User: The site on this target sets a mixed chemical problem: exposed aromatic rings that want greasy or flat partners, glutamates that want positive charge, and a strand whose backbone can hydrogen-bond with a partner strand. The target is a phosphatidylinositol-4-phosphate 5-kinase from an unclassified Campylobacter, and this sequence may be only one domain of it.
Target sequence: MIPYNEDYQIYGIKREFYPNGSLKSELSYKTGRPDGISREFYENGHVYEESRYKNGLETEKFVTFYPVDSIQIEGEKLNGNFVGSFKEYYENKQLENEANFNKNGKKRR
The binder is a 67-residue minibinder.
Starting binder: DAEDADFVRRAARAFRRLIRLGADDFRFRREFPGVGTYELPVRFGEDSERRVEVAALAIVREVRARQ

Here is the predicted structure of the unmutated complex.
Amino acid sequence: MIPYNEDYQIYGIKREFYPNGSLKSELSYKTGRPDGISREFYENGHVYEESRYKNGLETEKFVTFYPVDSIQIEGEKLNGNFVGSFKEYYENKQLENEANFNKNGKKRR
Amino acid sequence: DAEDADFVRRAARAFRRLIRLGADDFRFRREFPGVGTYELPVRFGEDSERRVEVAALAIVREVRARQ
């Protein structure tokens, strides 16, 4: 069942589940497109990935986690692409690598 | 030995992933207890995966020499 708002547009949260019934993903919708926070989960129930959408494209903060809830990757996206600084960590929280996406960070146009 | 292979493998994996994602450059690093922190800077268009692997292995060798 796809939820809708008072304007009869698709809105709310679409959920997917693993075959064993545990939550696999949640995706927020506004006006029939992904918009808002999105989460993907490990089978153990911990968050694997958290991201944000605007008008169907990934934007702003992007984070992934190890199964033990420590940050694995953090970065920023604009119009679906990584921009700016990108960091990846070992499970012990030490920095493993740091990358730059400066070319992708140019404004649209 | 297994830790050494992990460092080289992770550096190569980061190279492959980040070039596919369109990164300009990256800095791969690890803190080796009792020895210190080593960094491996990479610039796409100047470095290859093989060169990154060779450089990562050189770091492992230096760390082992310092115990």
How does it meet the site, and how far can the answers be trusted?

Reply: Structures and outcomes here are all computed, not measured, so read every statement about binding as a prediction. In the model, the binder uses one helix and the strand after it. Helix residues L18 and L21 cover the target's F82, F86, A99 and F101, while R10 and R17 form salt bridges with the target's E96 and E88. Binder strand residues 24 to 31 run along the target's residues 90 to 100, with backbone hydrogen bonds to E96, E98 and N100. This design is the first baseline.

User: Start at the beginning of the helix. What does the mutant A2->D/D4->A do?

Reply: It is predicted to improve binding, so it becomes the new baseline. Neither position touches the target steadily before or after, and the pair only moves a negative charge along the helix. The one new contact is elsewhere, where the binder's D24 now packs against the target's N100. The contacts don't really explain the gain.

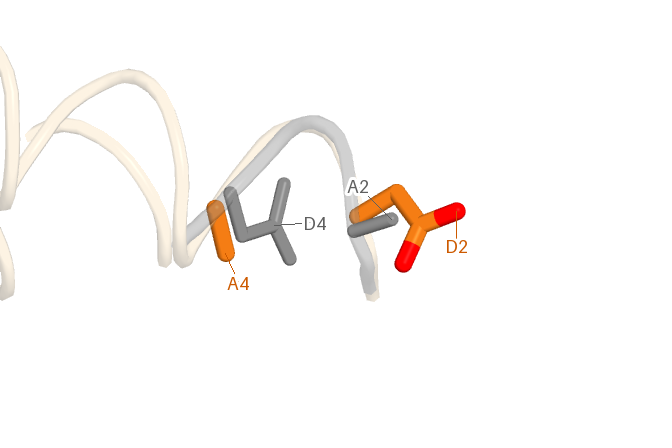
Close-up of A2->D/D4->A, with old side chains in gray and new ones in orange; target residues would be blue, but none is close enough to be drawn. Here and below, any dashes link polar atoms that lie close in one sampled model; the discussion ignores those that don't recur across predictions.

User: Now the binder strand. What about R27->F/R29->N/E31->A?

Reply: This mutant is predicted to destabilize the complex strongly, and the baseline stays. R27 and R29 had backbone hydrogen bonds to the target's E98 and E96, R29 had another to Y90, and E31 bonded to Q94. In the mutant all of these are gone, leaving only light contact, and the binder's R10 also loses its packing on Y90. Removing two positive charges beside glutamates probably contributes, though the three mutations can't be separated.

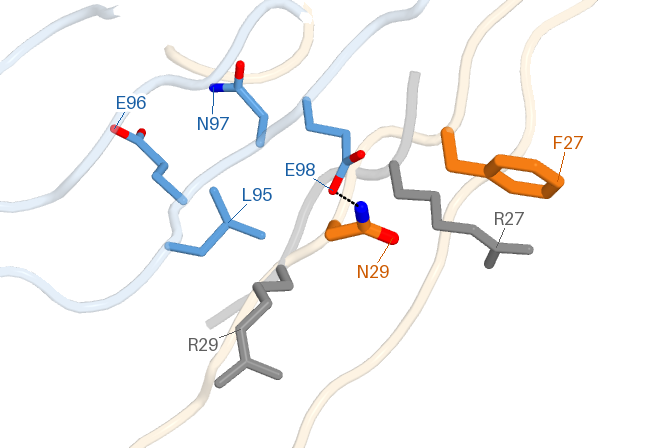
Close-up of R27->F and R29->N, with the target's L95, E96, N97 and E98.

User: What happens with R10->Q/F28->V, one mutation on the helix and one on the strand?

Reply: The modelled interaction gets weaker, so the baseline is unchanged. R10 packed on the target's Y90 and formed a salt bridge with E96; Q10 has a hydrogen bond to Y90 instead. F28 packed on E96, whereas V28 makes only slight contact there. Neutral glutamine can't replace the charge pairing with E96, which is a likely part of the loss.

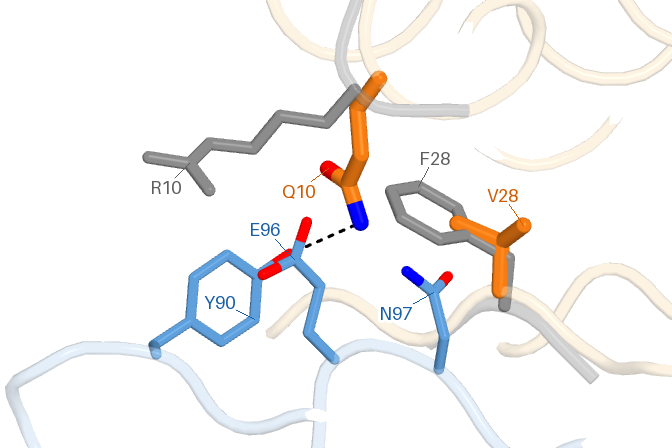
Close-up of R10->Q/F28->V, with the target's Y90, E96 and N97.

User: And L18->Q/E31->R?

Reply: Affinity is expected to be greatly reduced, and the baseline holds. L18 packs on the target's F86 and A99, and E31 bonds to and packs on Q94. The model gives no reliable placement for the mutant, so its new contacts can't be read. Putting a polar glutamine against a greasy patch is a plausible cause, but E31->R may share the blame.

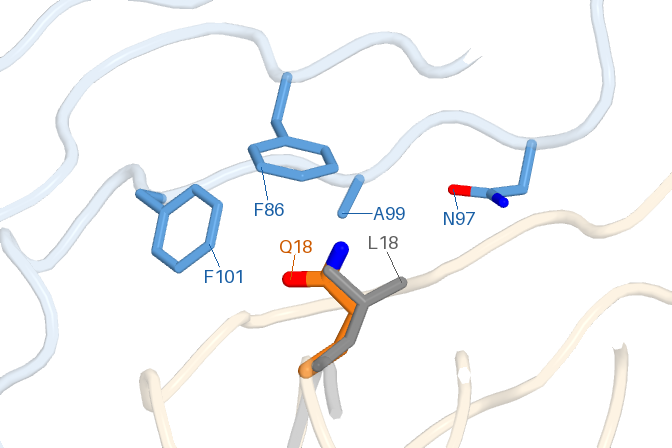
Close-up of L18->Q, with the target's F86, N97, A99 and F101.

User: Next, A23->L/F26->N, both at the start of the strand?

Reply: Predicted binding is severely impaired; the baseline carries on. A23 sits against the target's F101 and F26 against A99. How the mutant would sit is uncertain, so only the contacts at risk are known. Asparagine gives up the greasy aromatic surface of F26, which may matter here. The effect of a larger residue at 23 is not isolated.

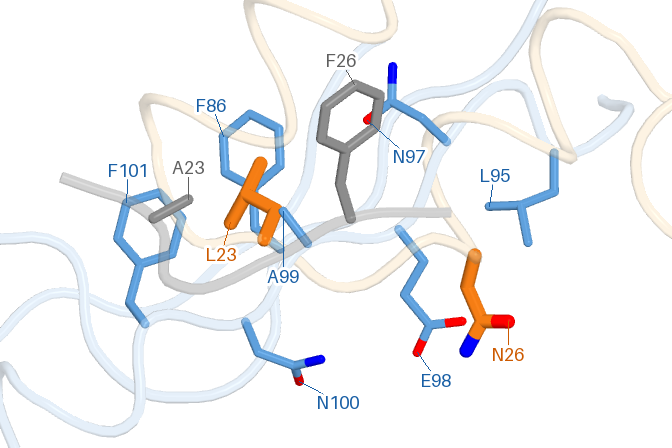
Close-up of A23->L/F26->N, laid onto the earlier design's pose, with the target's F86, L95, N97, E98, A99, N100 and F101.

User: What if R17->K/R27->A/R29->F are made together?

Reply: The complex is predicted to be much less stable, so this mutant is not kept. R17 has a salt bridge with the target's E88, while R27 and R29 pair through their backbones with E98 and E96. No dependable arrangement emerges for the mutant. K17 is still positive, but A27 and F29 are not, so lost charge near the glutamates is a reasonable suspicion.

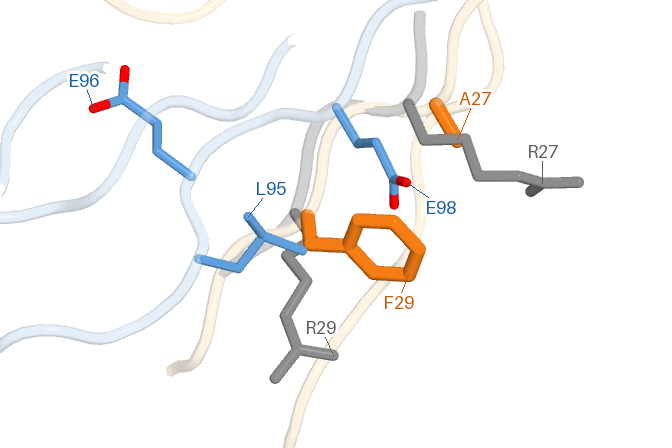
Close-up of R27->A and R29->F, laid onto the earlier design's pose, with the target's L95, E96 and E98.

User: Consider D25->F/F26->V/E31->K.

Reply: The modelled interaction gets far weaker, and the baseline remains. F25 keeps the backbone hydrogen bond to the target's N100 but loses the side-chain bond and packing that D25 had there. V26 makes slighter contact with A99 than F26 did, and K31 still packs on Q94 without the hydrogen bond. Away from the mutations, L18 loses its packing on A99 and D24 its contacts with K103. Phenylalanine can't offer the polar group that D25 gives N100, one likely cost among several.

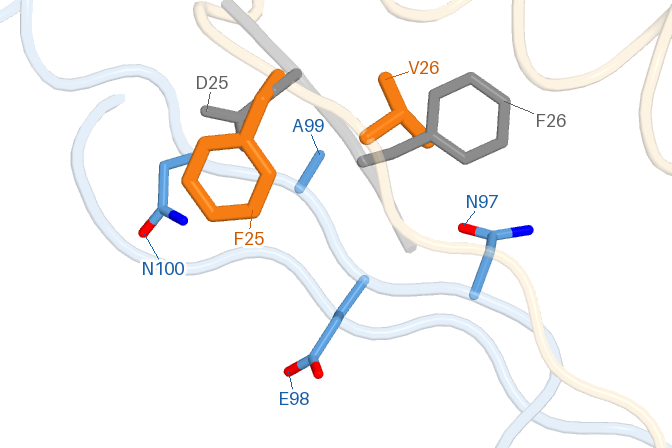
Close-up of D25->F and F26->V, with the target's N97, E98, A99 and N100.

User: How does L18->A/R27->E fare?

Reply: It is predicted to impair binding badly; the baseline is untouched. L18 covers the target's F86 and A99, and R27 is backbone-bonded to E98. The mutant's pose is too uncertain to compare contacts. E27 would put a negative charge near the target's own E98, which should be unfavorable, while A18 offers much less greasy surface. Either could dominate.

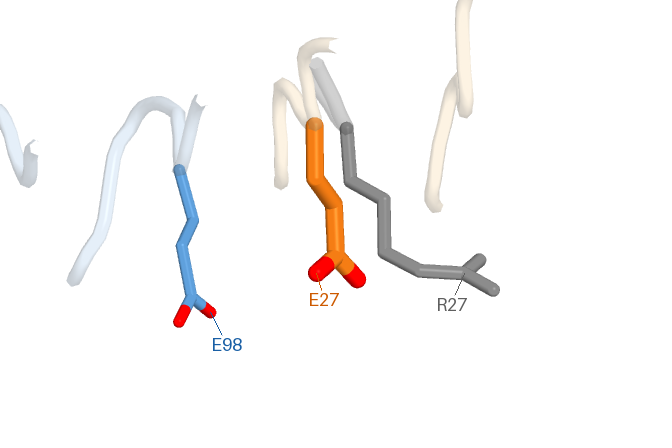
Close-up of R27->E, laid onto the earlier design's pose, with the target's E98.

User: Back to the helix: A5->D/V8->L/A11->L?

Reply: This mutant is expected to enhance affinity by a large margin, and it becomes the new baseline. None of the three residues steadily touches the target, before or after. Nearby, R13 gains a salt bridge with the target's E96 and R10 packs on that same residue, while R29 loses packing on L95 and E31 on Q94. Larger greasy side chains at 8 and 11 may help the binder hold its own shape, but that is an inference, and the share of each mutation is unknown.

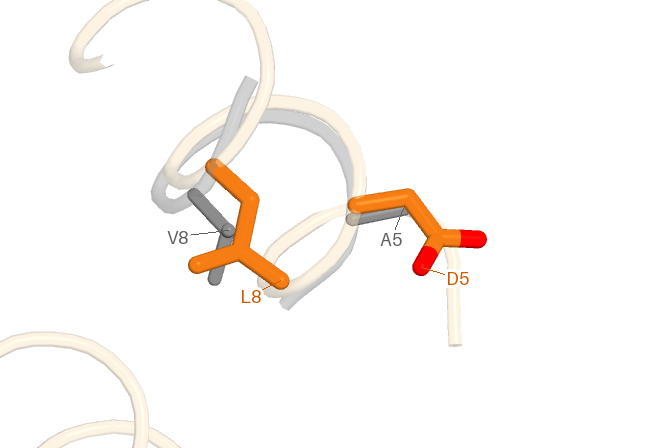
Close-up of A5->D and V8->L; no target residue is close enough to be drawn.

User: On that baseline, what about F26->Y/R27->F?

Reply: The complex is predicted to be destabilized, though not among the most severe cases, and the baseline stays. Oddly, the listed contacts survive: Y26 still packs on the target's A99, and F27 keeps the backbone bond to E98 while adding packing on L95 and E98. What F27 lacks is arginine's positive charge among the glutamates, which may outweigh the extra packing. The contacts alone don't show it.

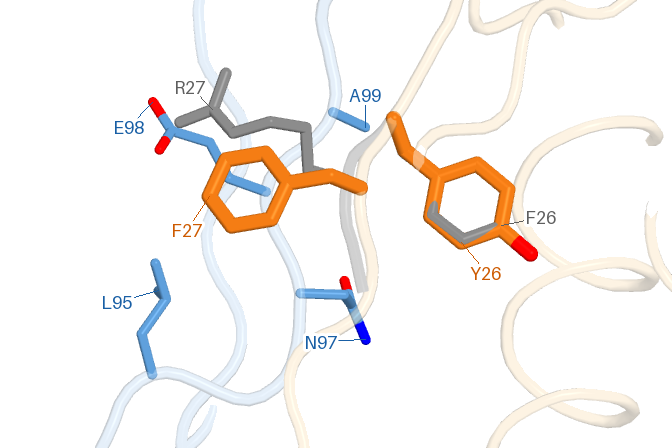
Close-up of F26->Y/R27->F, with the target's L95, N97, E98 and A99.

User: And L21->P/R29->V/R30->N?

Reply: A large loss of affinity is expected, so the baseline is kept. L21 packs on the target's F82 and F101, R29 has backbone bonds to Y90 and E96, and R30 packs on Y90. The model can't place the mutant convincingly. Two positive charges disappear near E96, a probable penalty, but the proline at 21 may be just as harmful.

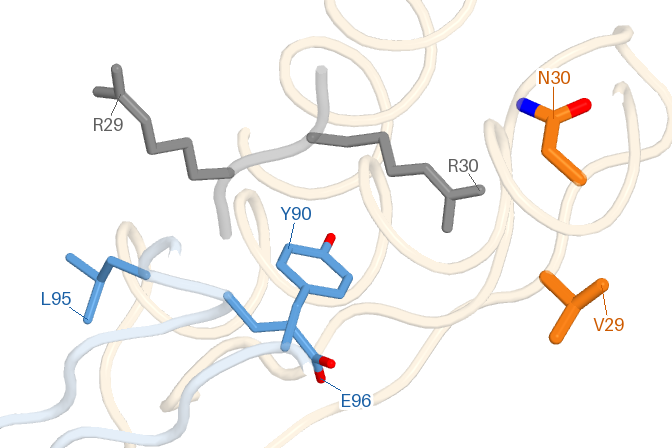
Close-up of R29->V and R30->N, laid onto the earlier design's pose, with the target's Y90, L95 and E96.

User: A gentler-looking pair: A14->Q/R29->K?

Reply: Predicted binding is impaired here too, and the baseline doesn't change. K29 keeps the positive charge and both backbone bonds, to the target's Y90 and E96. Q14 even gains hydrogen bonds to E88, E96 and N97, where A14 made only slight contact. Meanwhile R10 loses its packing on E96 and R30 its packing on Y90. The longer glutamine may disturb its neighbors, so more contacts at one position needn't mean a better interface.

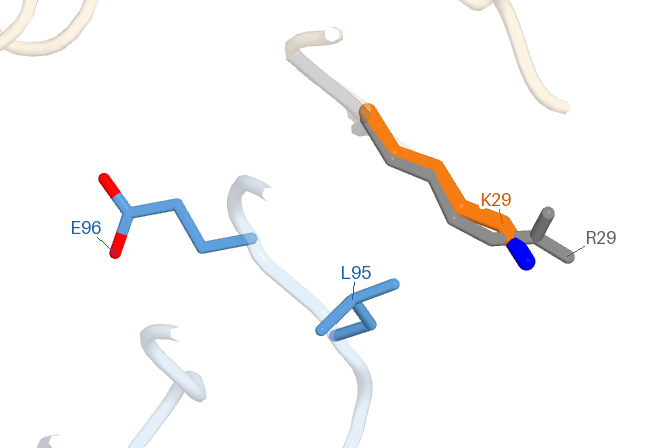
Close-up of R29->K, with the target's L95 and E96.

User: What does L21->D/F28->R do?

Reply: It is predicted to destabilize the complex severely, leaving the baseline in place. L21 fills the space by the target's F82 and F101, and F28 packs on E96. No firm pose is available for the mutant. A charged aspartate facing two phenylalanines is a poor match and a likely contributor. R28 might have been expected to suit E96, yet it doesn't rescue the pair.

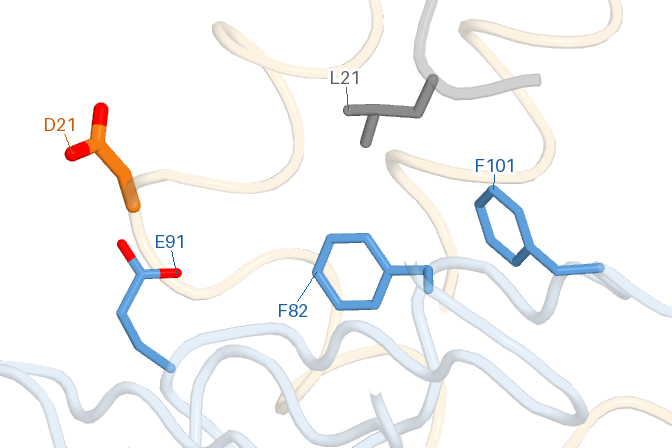
Close-up of L21->D, laid onto the earlier design's pose, with the target's F82, E91 and F101.

User: Then greasy replacements throughout: L21->F/F26->M/F28->M?

Reply: The modelled interaction becomes much weaker, and the baseline survives. All three side chains remain hydrophobic, so greasiness alone is not enough. In the baseline, L21 meets the target's F82 and F101, F26 meets A99, and F28 meets E96; the mutant's own contacts are unresolved. Phenylalanine is bulkier than leucine and may fit poorly at 21, while 26 and 28 lose their aromatic rings.

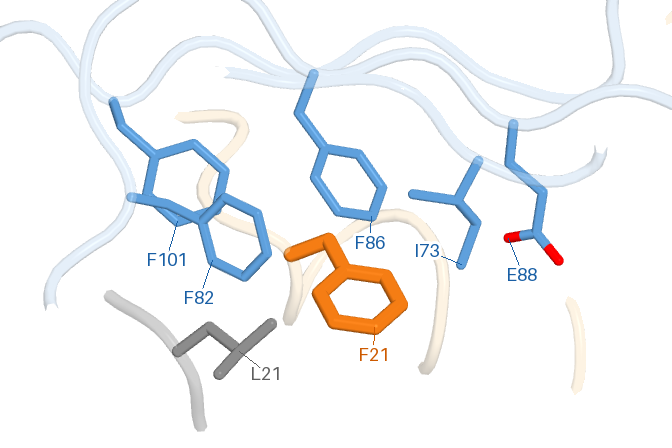
Close-up of L21->F, laid onto the earlier design's pose, with the target's I73, F82, F86, E88 and F101.

User: What about L21->I/A23->G/R27->Q?

Reply: Affinity is expected to drop sharply; the baseline stands. L21 and A23 both pack on the target's F101, and R27 is backbone-bonded to E98. The mutant has no trustworthy pose. Q27 is polar but uncharged, so it gives up the attraction to nearby glutamates, while glycine removes the small greasy contact at 23. Isoleucine is close to leucine in size, so its part is the hardest to judge.

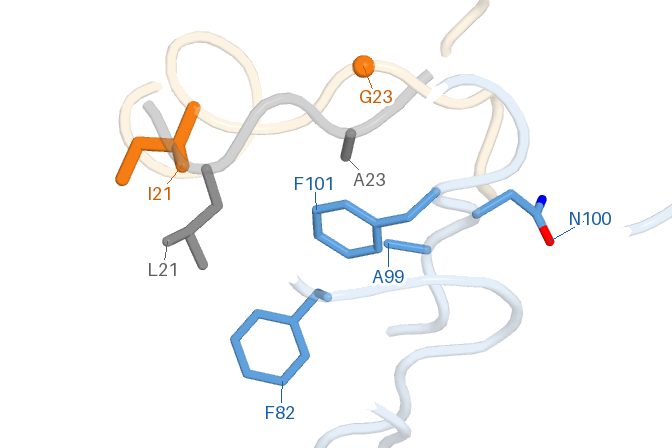
Close-up of L21->I/A23->G, laid onto the earlier design's pose, with the target's F82, A99, N100 and F101.

User: And F28->R/R29->N/R30->L, three neighbors on the strand?

Reply: This is predicted to impair binding heavily, and the baseline is retained. F28 packs on the target's E96, R29 is backbone-bonded to Y90 and E96, and R30 packs on Y90. The model leaves the mutant's placement open. The triple moves positive charge to 28 while removing it from 29 and 30, so the pattern that suits this strand is probably upset.

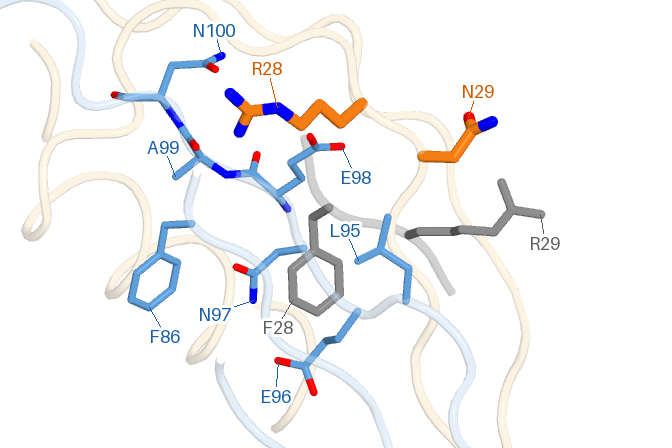
Close-up of F28->R and R29->N, laid onto the earlier design's pose, with the target's F86, L95, E96, N97, E98, A99 and N100.

User: Which design stands at the end?

Reply: The baseline carrying A2->D/D4->A and A5->D/V8->L/A11->L is the overall best, with a large predicted improvement over the starting binder.
Final binder: DDEADDFLRRLARAFRRLIRLGADDFRFRREFPGVGTYELPVRFGEDSERRVEVAALAIVREVRARQ

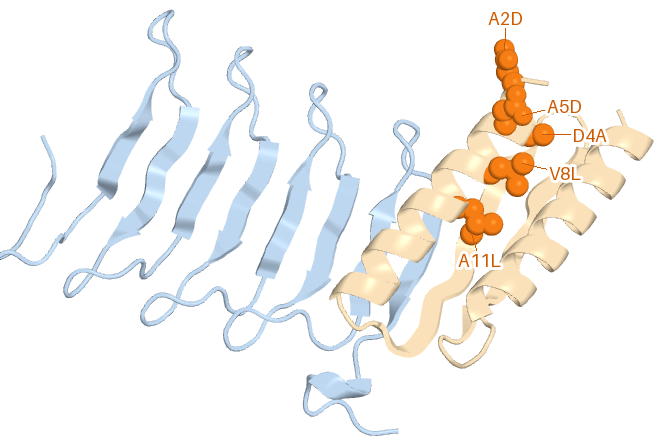
The whole final complex, target in pale blue and binder in pale orange, with the side chains that differ from the start as orange spheres.

User: So what does this target want from a binder?

Reply: The predictions favor a leucine pair on the helix: L18 against the target's F86, A99 and F101, and L21 against F82 and F101. No replacement tried at either position held up, whether polar, charged, smaller or bulkier. Beside them, arginines at 10, 13 and 17 suit the target's E96 and E88.

On the strand, they favor small A23 by F101, aspartates at 24 and 25 near N100 and the K103 region, aromatic F26 and F28, arginines at 27, 29 and 30, and E31 bonded to Q94. Backbone pairing with E96, E98 and N100 runs through this stretch, but keeping those bonds wasn't sufficient when side chains changed.

What to avoid is negative charge near the glutamates, polar or charged groups against the phenylalanines, and loss of the strand's arginines. These lessons keep some doubt, because every losing mutant combined mutations and no single position was isolated. Both gains came from helix positions that don't touch the target, so the predictions also favor tuning the helix away from the contact surface while leaving the interface residues alone.